# Mutating a nanobody against a barstar domain-containing protein

The target is a barstar (barnase inhibitor) domain-containing protein from Actinomycetes.

Target sequence: MPAWLSVALWSREYQRQGRPDAPAGQVFALGGQHIVDRDTFYCAIGEAINGPGGYFGWNLDALDDCLRGGWGATTPFTLHWDFSAEARTRLAELVPAGDRELALFDLLLEIFEERGVSVILR

Starting nanobody, numbered sequentially: EVQLVESGGGLVQPGGSLRLSCAASGFTLSKYGMSWVRQAPGKGLEWIGRILRLGYIKYNPSLQSLVTISRDNSKNTLYLQMNSLRAEDTATYYCARDARGKDSYDYWGQGTTVTVSS

In silico complex, binder last:
């Protein structure tokens, strides 16, 4: 895993600055053209919500935690996922889910749906 | 009518194991996120873990080594396996249906009590 900014340092700095979340009802654009694996997905979603170098999770559990609030966005919101067909093929990594394995792309969509994010695939 | 009924609680010695069941009726269990939550006497609610509709499981990190969540869709039943129990695990254990789009629960069971004797 490439060294990215420490989650603890980024989250403490973000919280310490007192930056409010974007209000509910926002629309964010997630550019999928450069998503080629899980790491690039998390970079892309962090940039979509919090700007260049921004953070919005580094795995499924962290993404789910970020969607609960305090990390830049307030649910419900809408996510326009451009180039999502390409992202689907590249996020085909299998993740254990009970007694089966499911594609990472499908689990990302489920987490968004469960947290009140409307995902528009383009 | 939506109902959740927990069972399998009881008295257990430290180091022991229990499997709790949560029988769901009035809805299809696998179409909802489901959580286990516990409340020790005189304490607040503590989230144990959640199974998503498609089967992905997220645990409370402090409990992850002690618990396993599973479900049996043919019996419409959710399970919580607990191992290496300690006195601090004494609590009433609830299953709950996650409210979609919210960080909350729309239906709860009545709970089943686990007592770990020290």
């Amino acid at each position: 895993m490439p060294a990215w900014l420490s989650v603890a340092l980024w989250s403490r700095e973000y919280q310490r600055q007192g930056r409010p979340d974007a209000p509910a009802g926002q629309v964010f654009a997630l550019g999928g053209q450069h998503i080629v694996d899980r790491d690039t997905f998390y970079c892309a979603i962090g940039e979509a919500i919090n700007g260049p170098g921004g953070y919005f999770g580094w795995n499924l559990d962290a993404l789910d935690d970020c969607l609960r609030g305090g990390w830049g966005a307030t649910t419900p919101f809408t996510l326009h996922w451009d180039f999502s067909a390409e992202a689907r093929t590249r996020l085909a990594e299998l993740v254990p889910a009970g007694d089966r394995e499911l594609a990472l792309f499908d689990l990302l969509l489920e987490i968004f749906e469960e947290r009140g994010v409307s995902v528009i695939l383009r | 009518e939506v109902q959740l009924v927990e069972s399998g609680g009881g008295l257990v010695q430290p180091g022991g194991s229990l499997r709790l069941s949560c029988a769901a009726s009035g809805f299809t269990l696998s179409k909802y996120g489901m959580s286990w939550v516990r409340q020790a006497p005189g304490k607040g609610l503590e989230w144990i873990g959640r199974i998503l509709r498609l089967g992905y499981i997220k645990y409370n990190p402090s409990l992850q080594s002690l618990v396993t969540i599973s479900r049996d869709n043919s019996k419409n039943t959710l399970y919580l396996q607990m191992n290496s129990l300690r006195a601090e695990d004494t609590a009433t254990y609830y299953c709950a249906r996650d409210a979609r789009g919210k960080d909350s629960y729309d239906y709860w069971g009545q709970g089943t009590t686990v007592t770990v004797s020290s």

Every binding outcome here is computed from a predicted structure, and neither structures nor outcomes are measured.

## Variant 1

Q: What does L54N, in the binder's CDR2, do to the starting design?

A: Predicted affinity decreases sharply. Binder L54 rests against target L102 and E110, and with asparagine the nanobody cannot be placed reliably. A short, polar side chain probably covers this surface poorly.

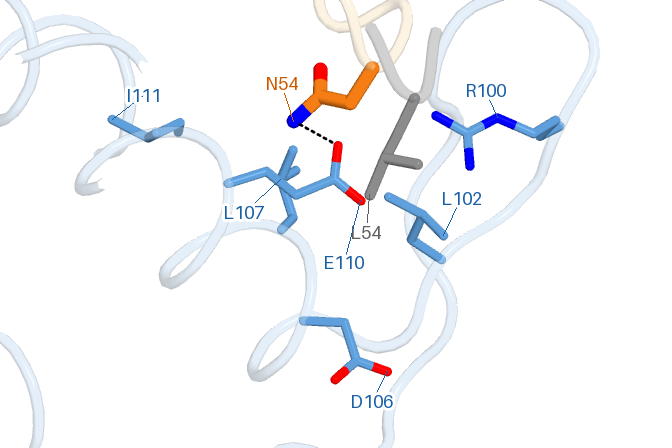
L54N near target L102 and E110, with the old side chain gray, the new one orange and target residues blue. In every panel, a dashed line is a polar contact in that particular model; a bond that most other predictions lack is treated as absent in the text.

## Variant 2

Q: How does the CDR2 pair Y56L/K58R fare?

A: It is predicted to bind far more weakly. Binder Y56 lies against target L60, D61, V95 and L107 and hydrogen-bonds to D61, while binder K58 forms salt bridges with target D64 and D65. No dependable complex emerges, and the two mutations' effects cannot be separated here.

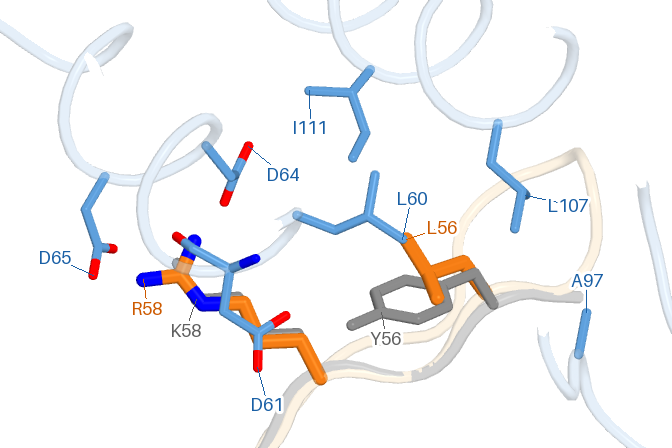
Y56L/K58R laid onto the earlier pose, near target L60, D61, D64 and D65.

## Variant 3

Q: What happens with Y56W/K58N at the same positions?

A: The predicted effect is strongly negative, and the binding mode becomes uncertain. Tryptophan keeps an aromatic ring, whereas asparagine gives up the charge facing target D64 and D65. That loss is a plausible cause, though this pair cannot establish it.

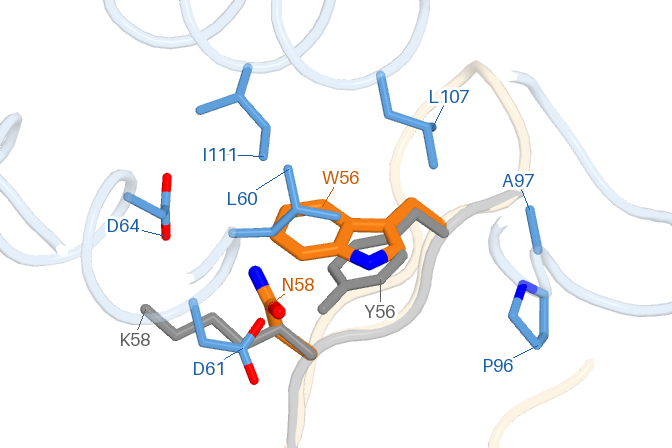
Y56W/K58N laid onto the earlier pose, near target L60, D61, D64 and L107.

## Variant 4

Q: What is the effect of Y56R?

A: It is expected to reduce affinity greatly. Although target D61 offers an opposite charge, no convincing arrangement is found. Arginine likely makes a poor substitute for a ring beside the hydrophobic target residues L60 and L107.

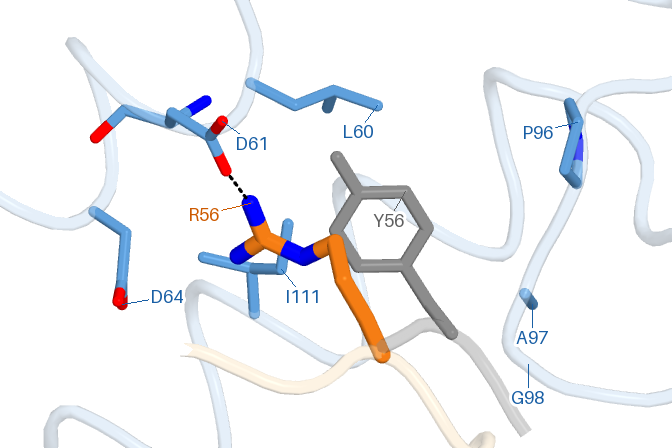
Y56R near target L60, D61 and I111.

## Variant 5

Q: How does Y56W perform alone?

A: Predicted binding is improved, and this variant becomes the incumbent, the design on which further mutations are made. Tryptophan loses the hydrogen bond to target D61 and the contact with V95, but still meets L60, D61 and L107 and now reaches I111. Binder K58 also settles against target D64. The larger ring seems to fill this mostly hydrophobic patch better, which implicates K58N in variant 3.

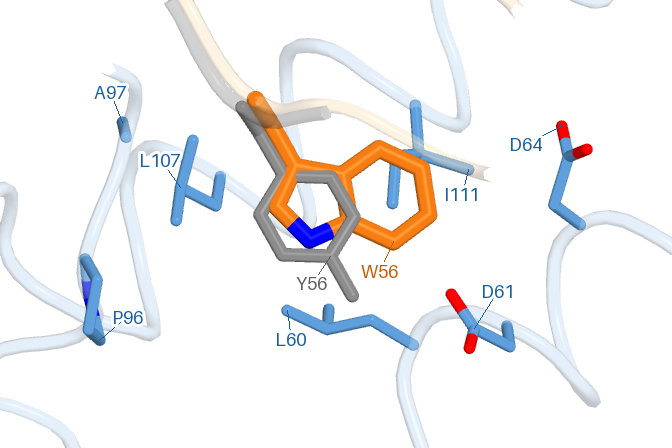
Y56W near target L60, D61, L107 and I111.

## Variant 6

Q: With W56 in place, what does R53F in CDR2 do?

A: Predicted affinity decreases steeply. Binder R53 forms salt bridges with target E113 and E114, and phenylalanine leaves the complex poorly defined. This acidic stretch probably needs a positive partner.

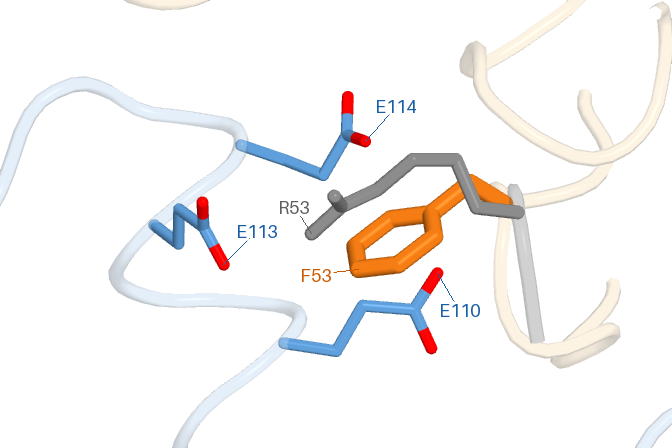
R53F near target E110, E113 and E114.

## Variant 7

Q: What follows from K102D, a charge reversal in CDR3?

A: Predicted binding is greatly reduced. The lysine only grazes target E114, and the aspartate only grazes target R115, so direct contacts explain little. Binder R100 does lose its salt bridge to target E113, suggesting an indirect effect on the loop.

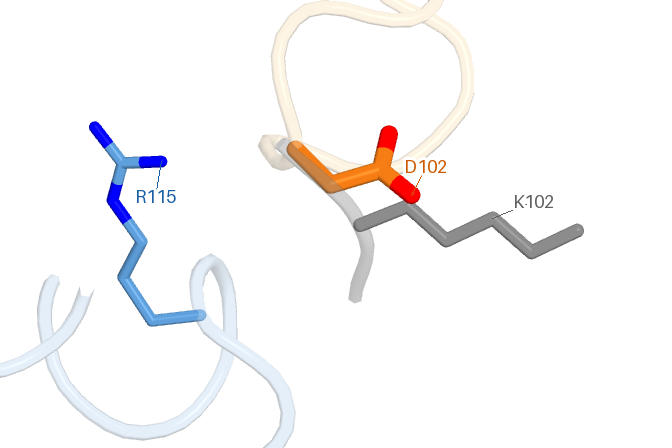
K102D near target R115.

## Variant 8

Q: How does L54Y in CDR2 compare with the incumbent?

A: It is predicted to bind much more weakly. No trustworthy placement remains, perhaps because a rigid ring cannot fit where leucine meets target L102 and E110.

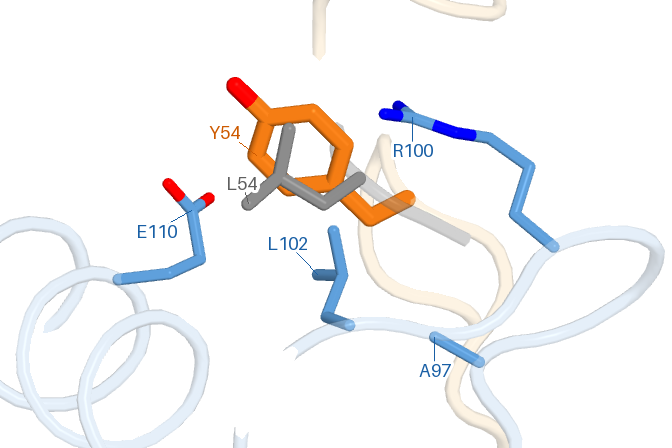
L54Y near target R100, L102 and E110.

## Variant 9

Q: What does adding a CDR2 side chain through G55L do?

A: The predicted effect is negative. Leucine keeps the backbone hydrogen bond to target G98 and adds contacts with target A97 and R100. However, the nanobody shifts, bringing binder R50 near the like-charged target R68 while parting binder K58 from target R115. The shift may cost more than the added packing returns.

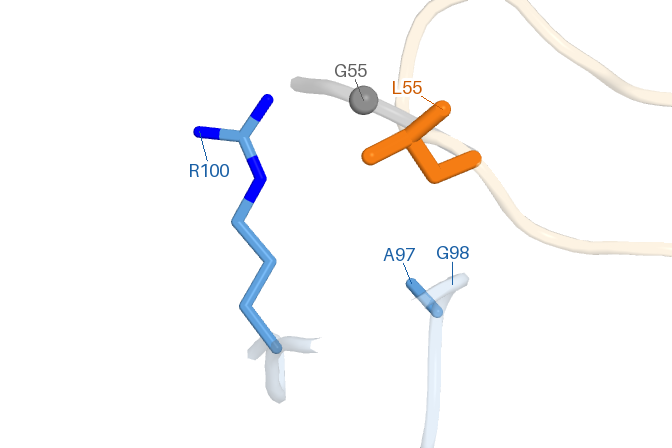
G55L near target A97, G98 and R100.

## Variant 10

Q: What happens with W56M in CDR2?

A: It is expected to reduce affinity severely. Tryptophan spans target L60, D61, L107 and I111, whereas methionine yields no reliable complex. Hydrophobicity alone appears insufficient without a broad aromatic face.

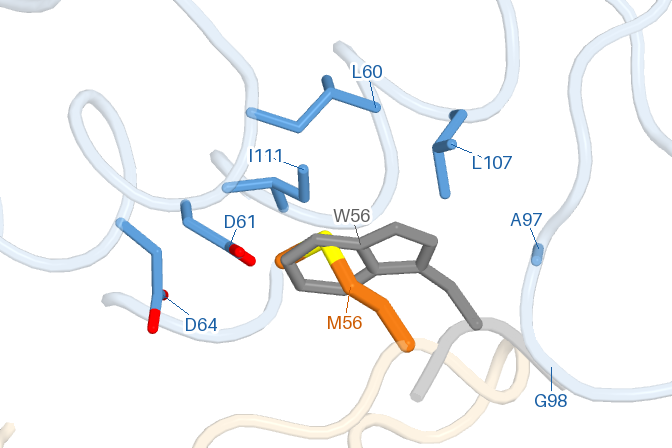
W56M near target L60, D61, L107 and I111.

## Variant 11

Q: How does K58R/R100K, spanning CDR2 and CDR3, fare?

A: Predicted binding is essentially unchanged, so the incumbent stays. Binder R58 keeps the salt bridges to target D64 and D65 and adds one to D61. Binder K100 pairs with target E113 as arginine did. Conserving both charges probably explains the similar result.

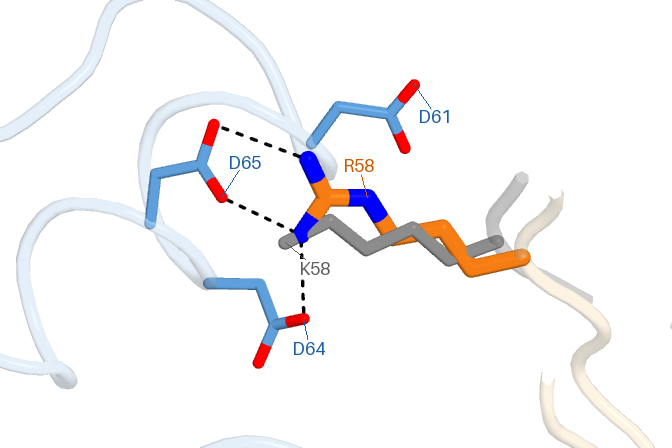
K58R near target D61, D64 and D65.

## Variant 12

Q: What is the effect of L54K in CDR2?

A: Predicted affinity stays about level, and the mutation is not retained. Lysine still lies against target L102 and E110, with a backbone hydrogen bond to E110, and binder R100 gains a salt bridge to target E114. Lysine's flexible aliphatic stem may mimic leucine in a way that asparagine and tyrosine cannot.

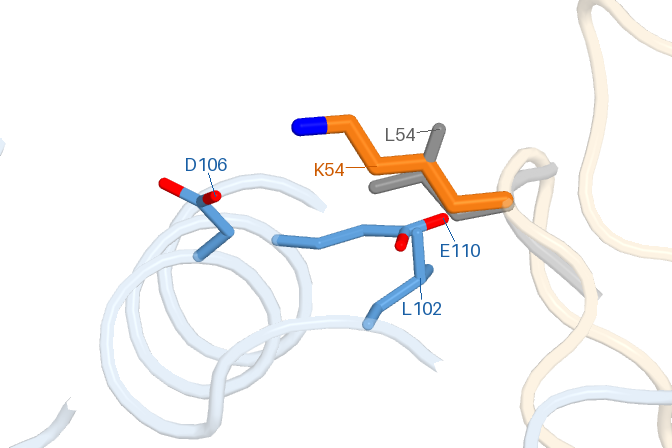
L54K near target L102, D106 and E110.

## Variant 13

Q: What does the CDR3 pair A99I/R100K do?

A: It is expected to enhance affinity, and both mutations join the incumbent. Binder position 99 has no lasting target contact before or after. Binder K100 rests on target E113 and E114, without arginine's salt bridge to E113. These contacts do not clearly explain the gain, and neither mutation can take sole credit.

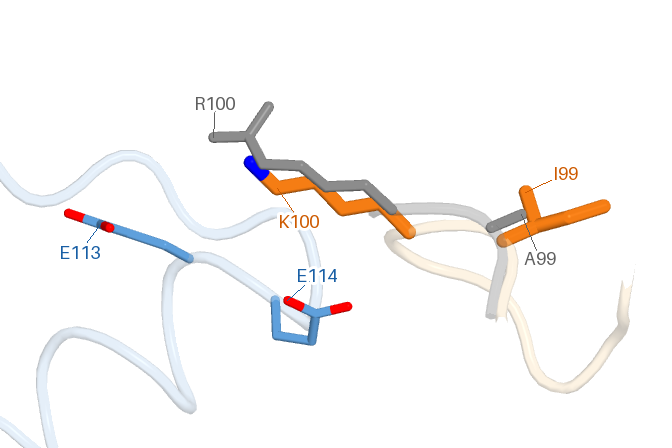
A99I/R100K with target E113 and E114.

## Variant 14

Q: How does G55P in CDR2 change the incumbent?

A: Predicted affinity decreases greatly, and the nanobody's placement becomes doubtful. Binder G55 shares a backbone hydrogen bond with target G98. Proline lacks an amide hydrogen and restricts the backbone, either of which could disrupt that pairing.

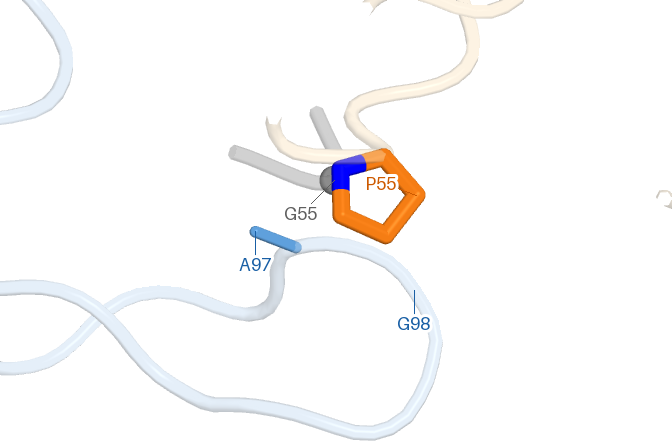
G55P near target A97 and G98.

## Variant 15

Q: What comes of K58N/G101Y, in CDR2 and CDR3?

A: The predicted effect is strongly negative. Binder N58 trades salt bridges with target D64 and D65 for a hydrogen bond to D61, although binder R50 now pairs with target D64. Binder Y101 keeps the backbone bond to target E114 and adds packing against R115 and G116. The lost charge is the likelier cause, but tyrosine's effect is not isolated.

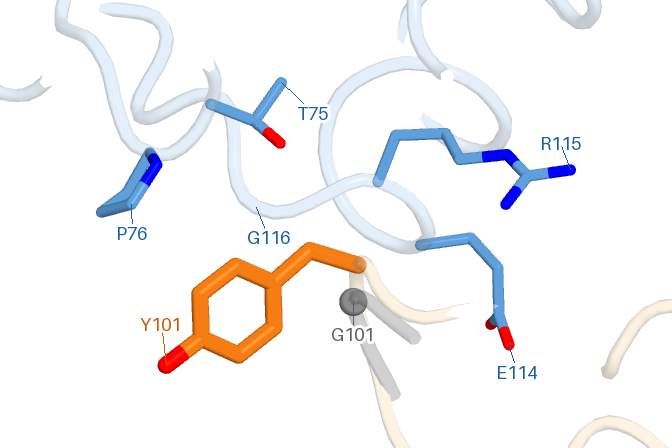
G101Y near target E114, R115 and G116.

## Variant 16

Q: How does L54K/K58N, which relocates a charge within CDR2, perform?

A: It is predicted to bind far more weakly, with no well-defined complex. L54K was about neutral earlier, so suspicion falls on removing the lysine that pairs with target D64 and D65.

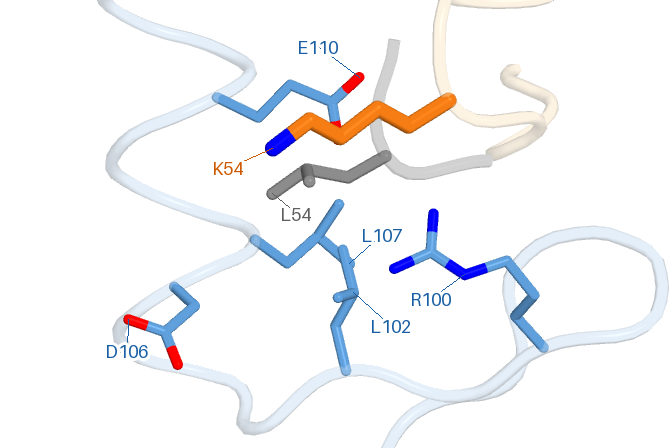
L54K near target L102, D106 and E110.

## Variant 17

Q: What does G33A in CDR1 do?

A: Predicted affinity increases, giving a new incumbent. Glycine hardly reaches target E114, while alanine sits against it, its methyl group probably filling a small gap. Binder R50 also gains a salt bridge to target D64, and binder D103 loses packing against target R68.

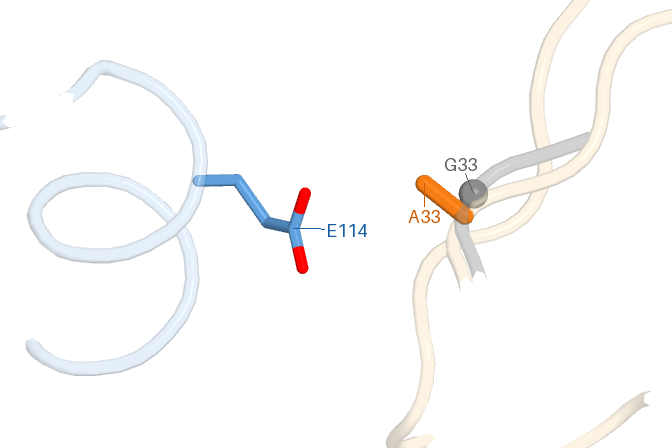
G33A near target E114.

## Variant 18

Q: What is the effect of K58N alone?

A: Predicted binding is sharply reduced. A hydrogen bond to target D64 replaces the salt bridges to D64 and D65, and binder L54 loses a backbone hydrogen bond to target R100. This isolates the mutation shared by variants 3, 15 and 16, and suggests that the target's aspartates need a positive charge opposite them.

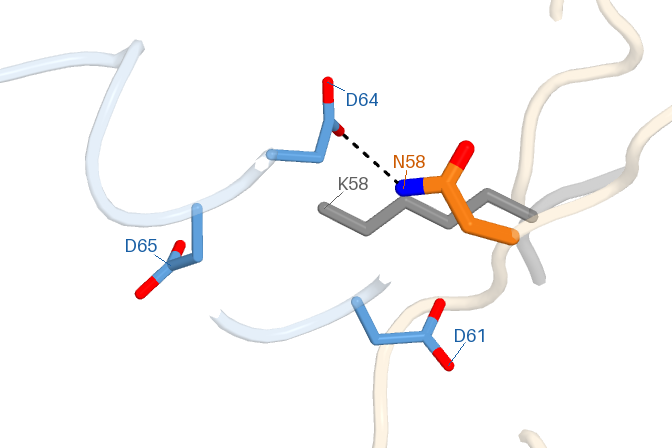
K58N near target D61, D64 and D65.

## Variant 19

Q: How does A33V in CDR1 compare with the incumbent?

A: It is expected to reduce affinity, so alanine stays. Valine still touches target E114, but the nanobody moves. Binder L52 and K58 lose packing against target E114 and D64, respectively, while binder R53 and D103 gain it against target E110 and R68. The branched side chain seems too large for the gap.

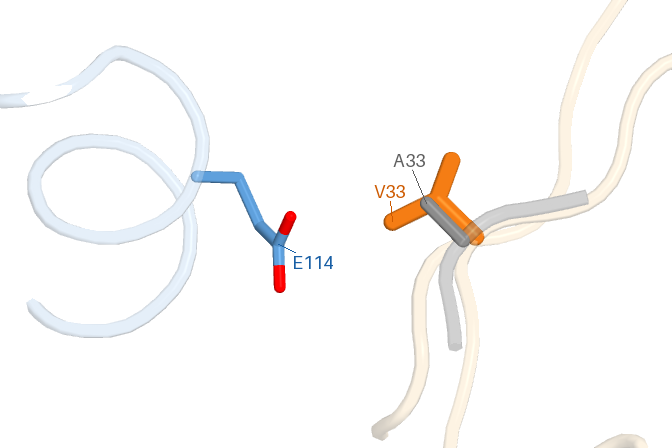
A33V near target E114.

## What this target wants from a binder

The best design carries G33A/Y56W/A99I/R100K and is predicted to bind much more tightly than the start, with a confidently modelled interface.

Final sequence: EVQLVESGGGLVQPGGSLRLSCAASGFTLSKYAMSWVRQAPGKGLEWIGRILRLGWIKYNPSLQSLVTISRDNSKNTLYLQMNSLRAEDTATYYCARDIKGKDSYDYWGQGTTVTVSS

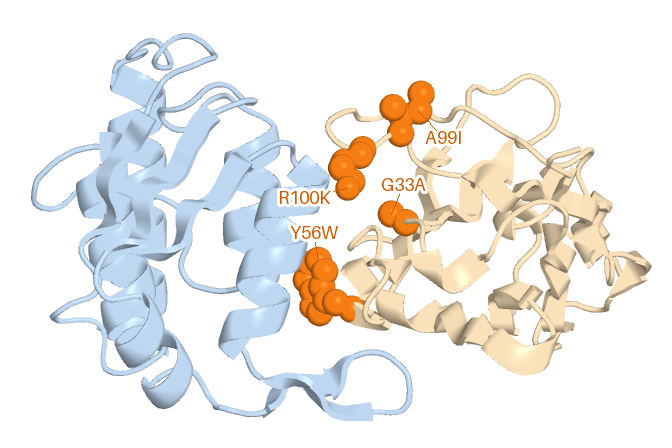
The final complex, with the target pale blue, the binder pale orange and the side chains changed by G33A/Y56W/A99I/R100K as orange spheres.

CDR2 carries most of the interface. The predictions favor a large aromatic at binder position 56, with tryptophan covering target L60, L107 and I111. They also favor positive charges at binder 58, facing target D64 and D65, and at binder 53, facing target E110 and E113. Binder L52 adds packing, position 54 accepts leucine or lysine against target L102, and binder G55 suits the backbone pairing with target G98.

Elsewhere, the predictions favor a small alanine at binder 33 against target E114, and binder I99 and K100 taken together. Binder G101 bonds to the backbone of target E114, and binder D103, never varied, pairs with target R68 and R115.

On the binder, the predictions argue against a nonaromatic residue at 56, neutralizing 53 or 58, asparagine or tyrosine at 54, leucine or proline at 55, aspartate at 102 and valine at 33.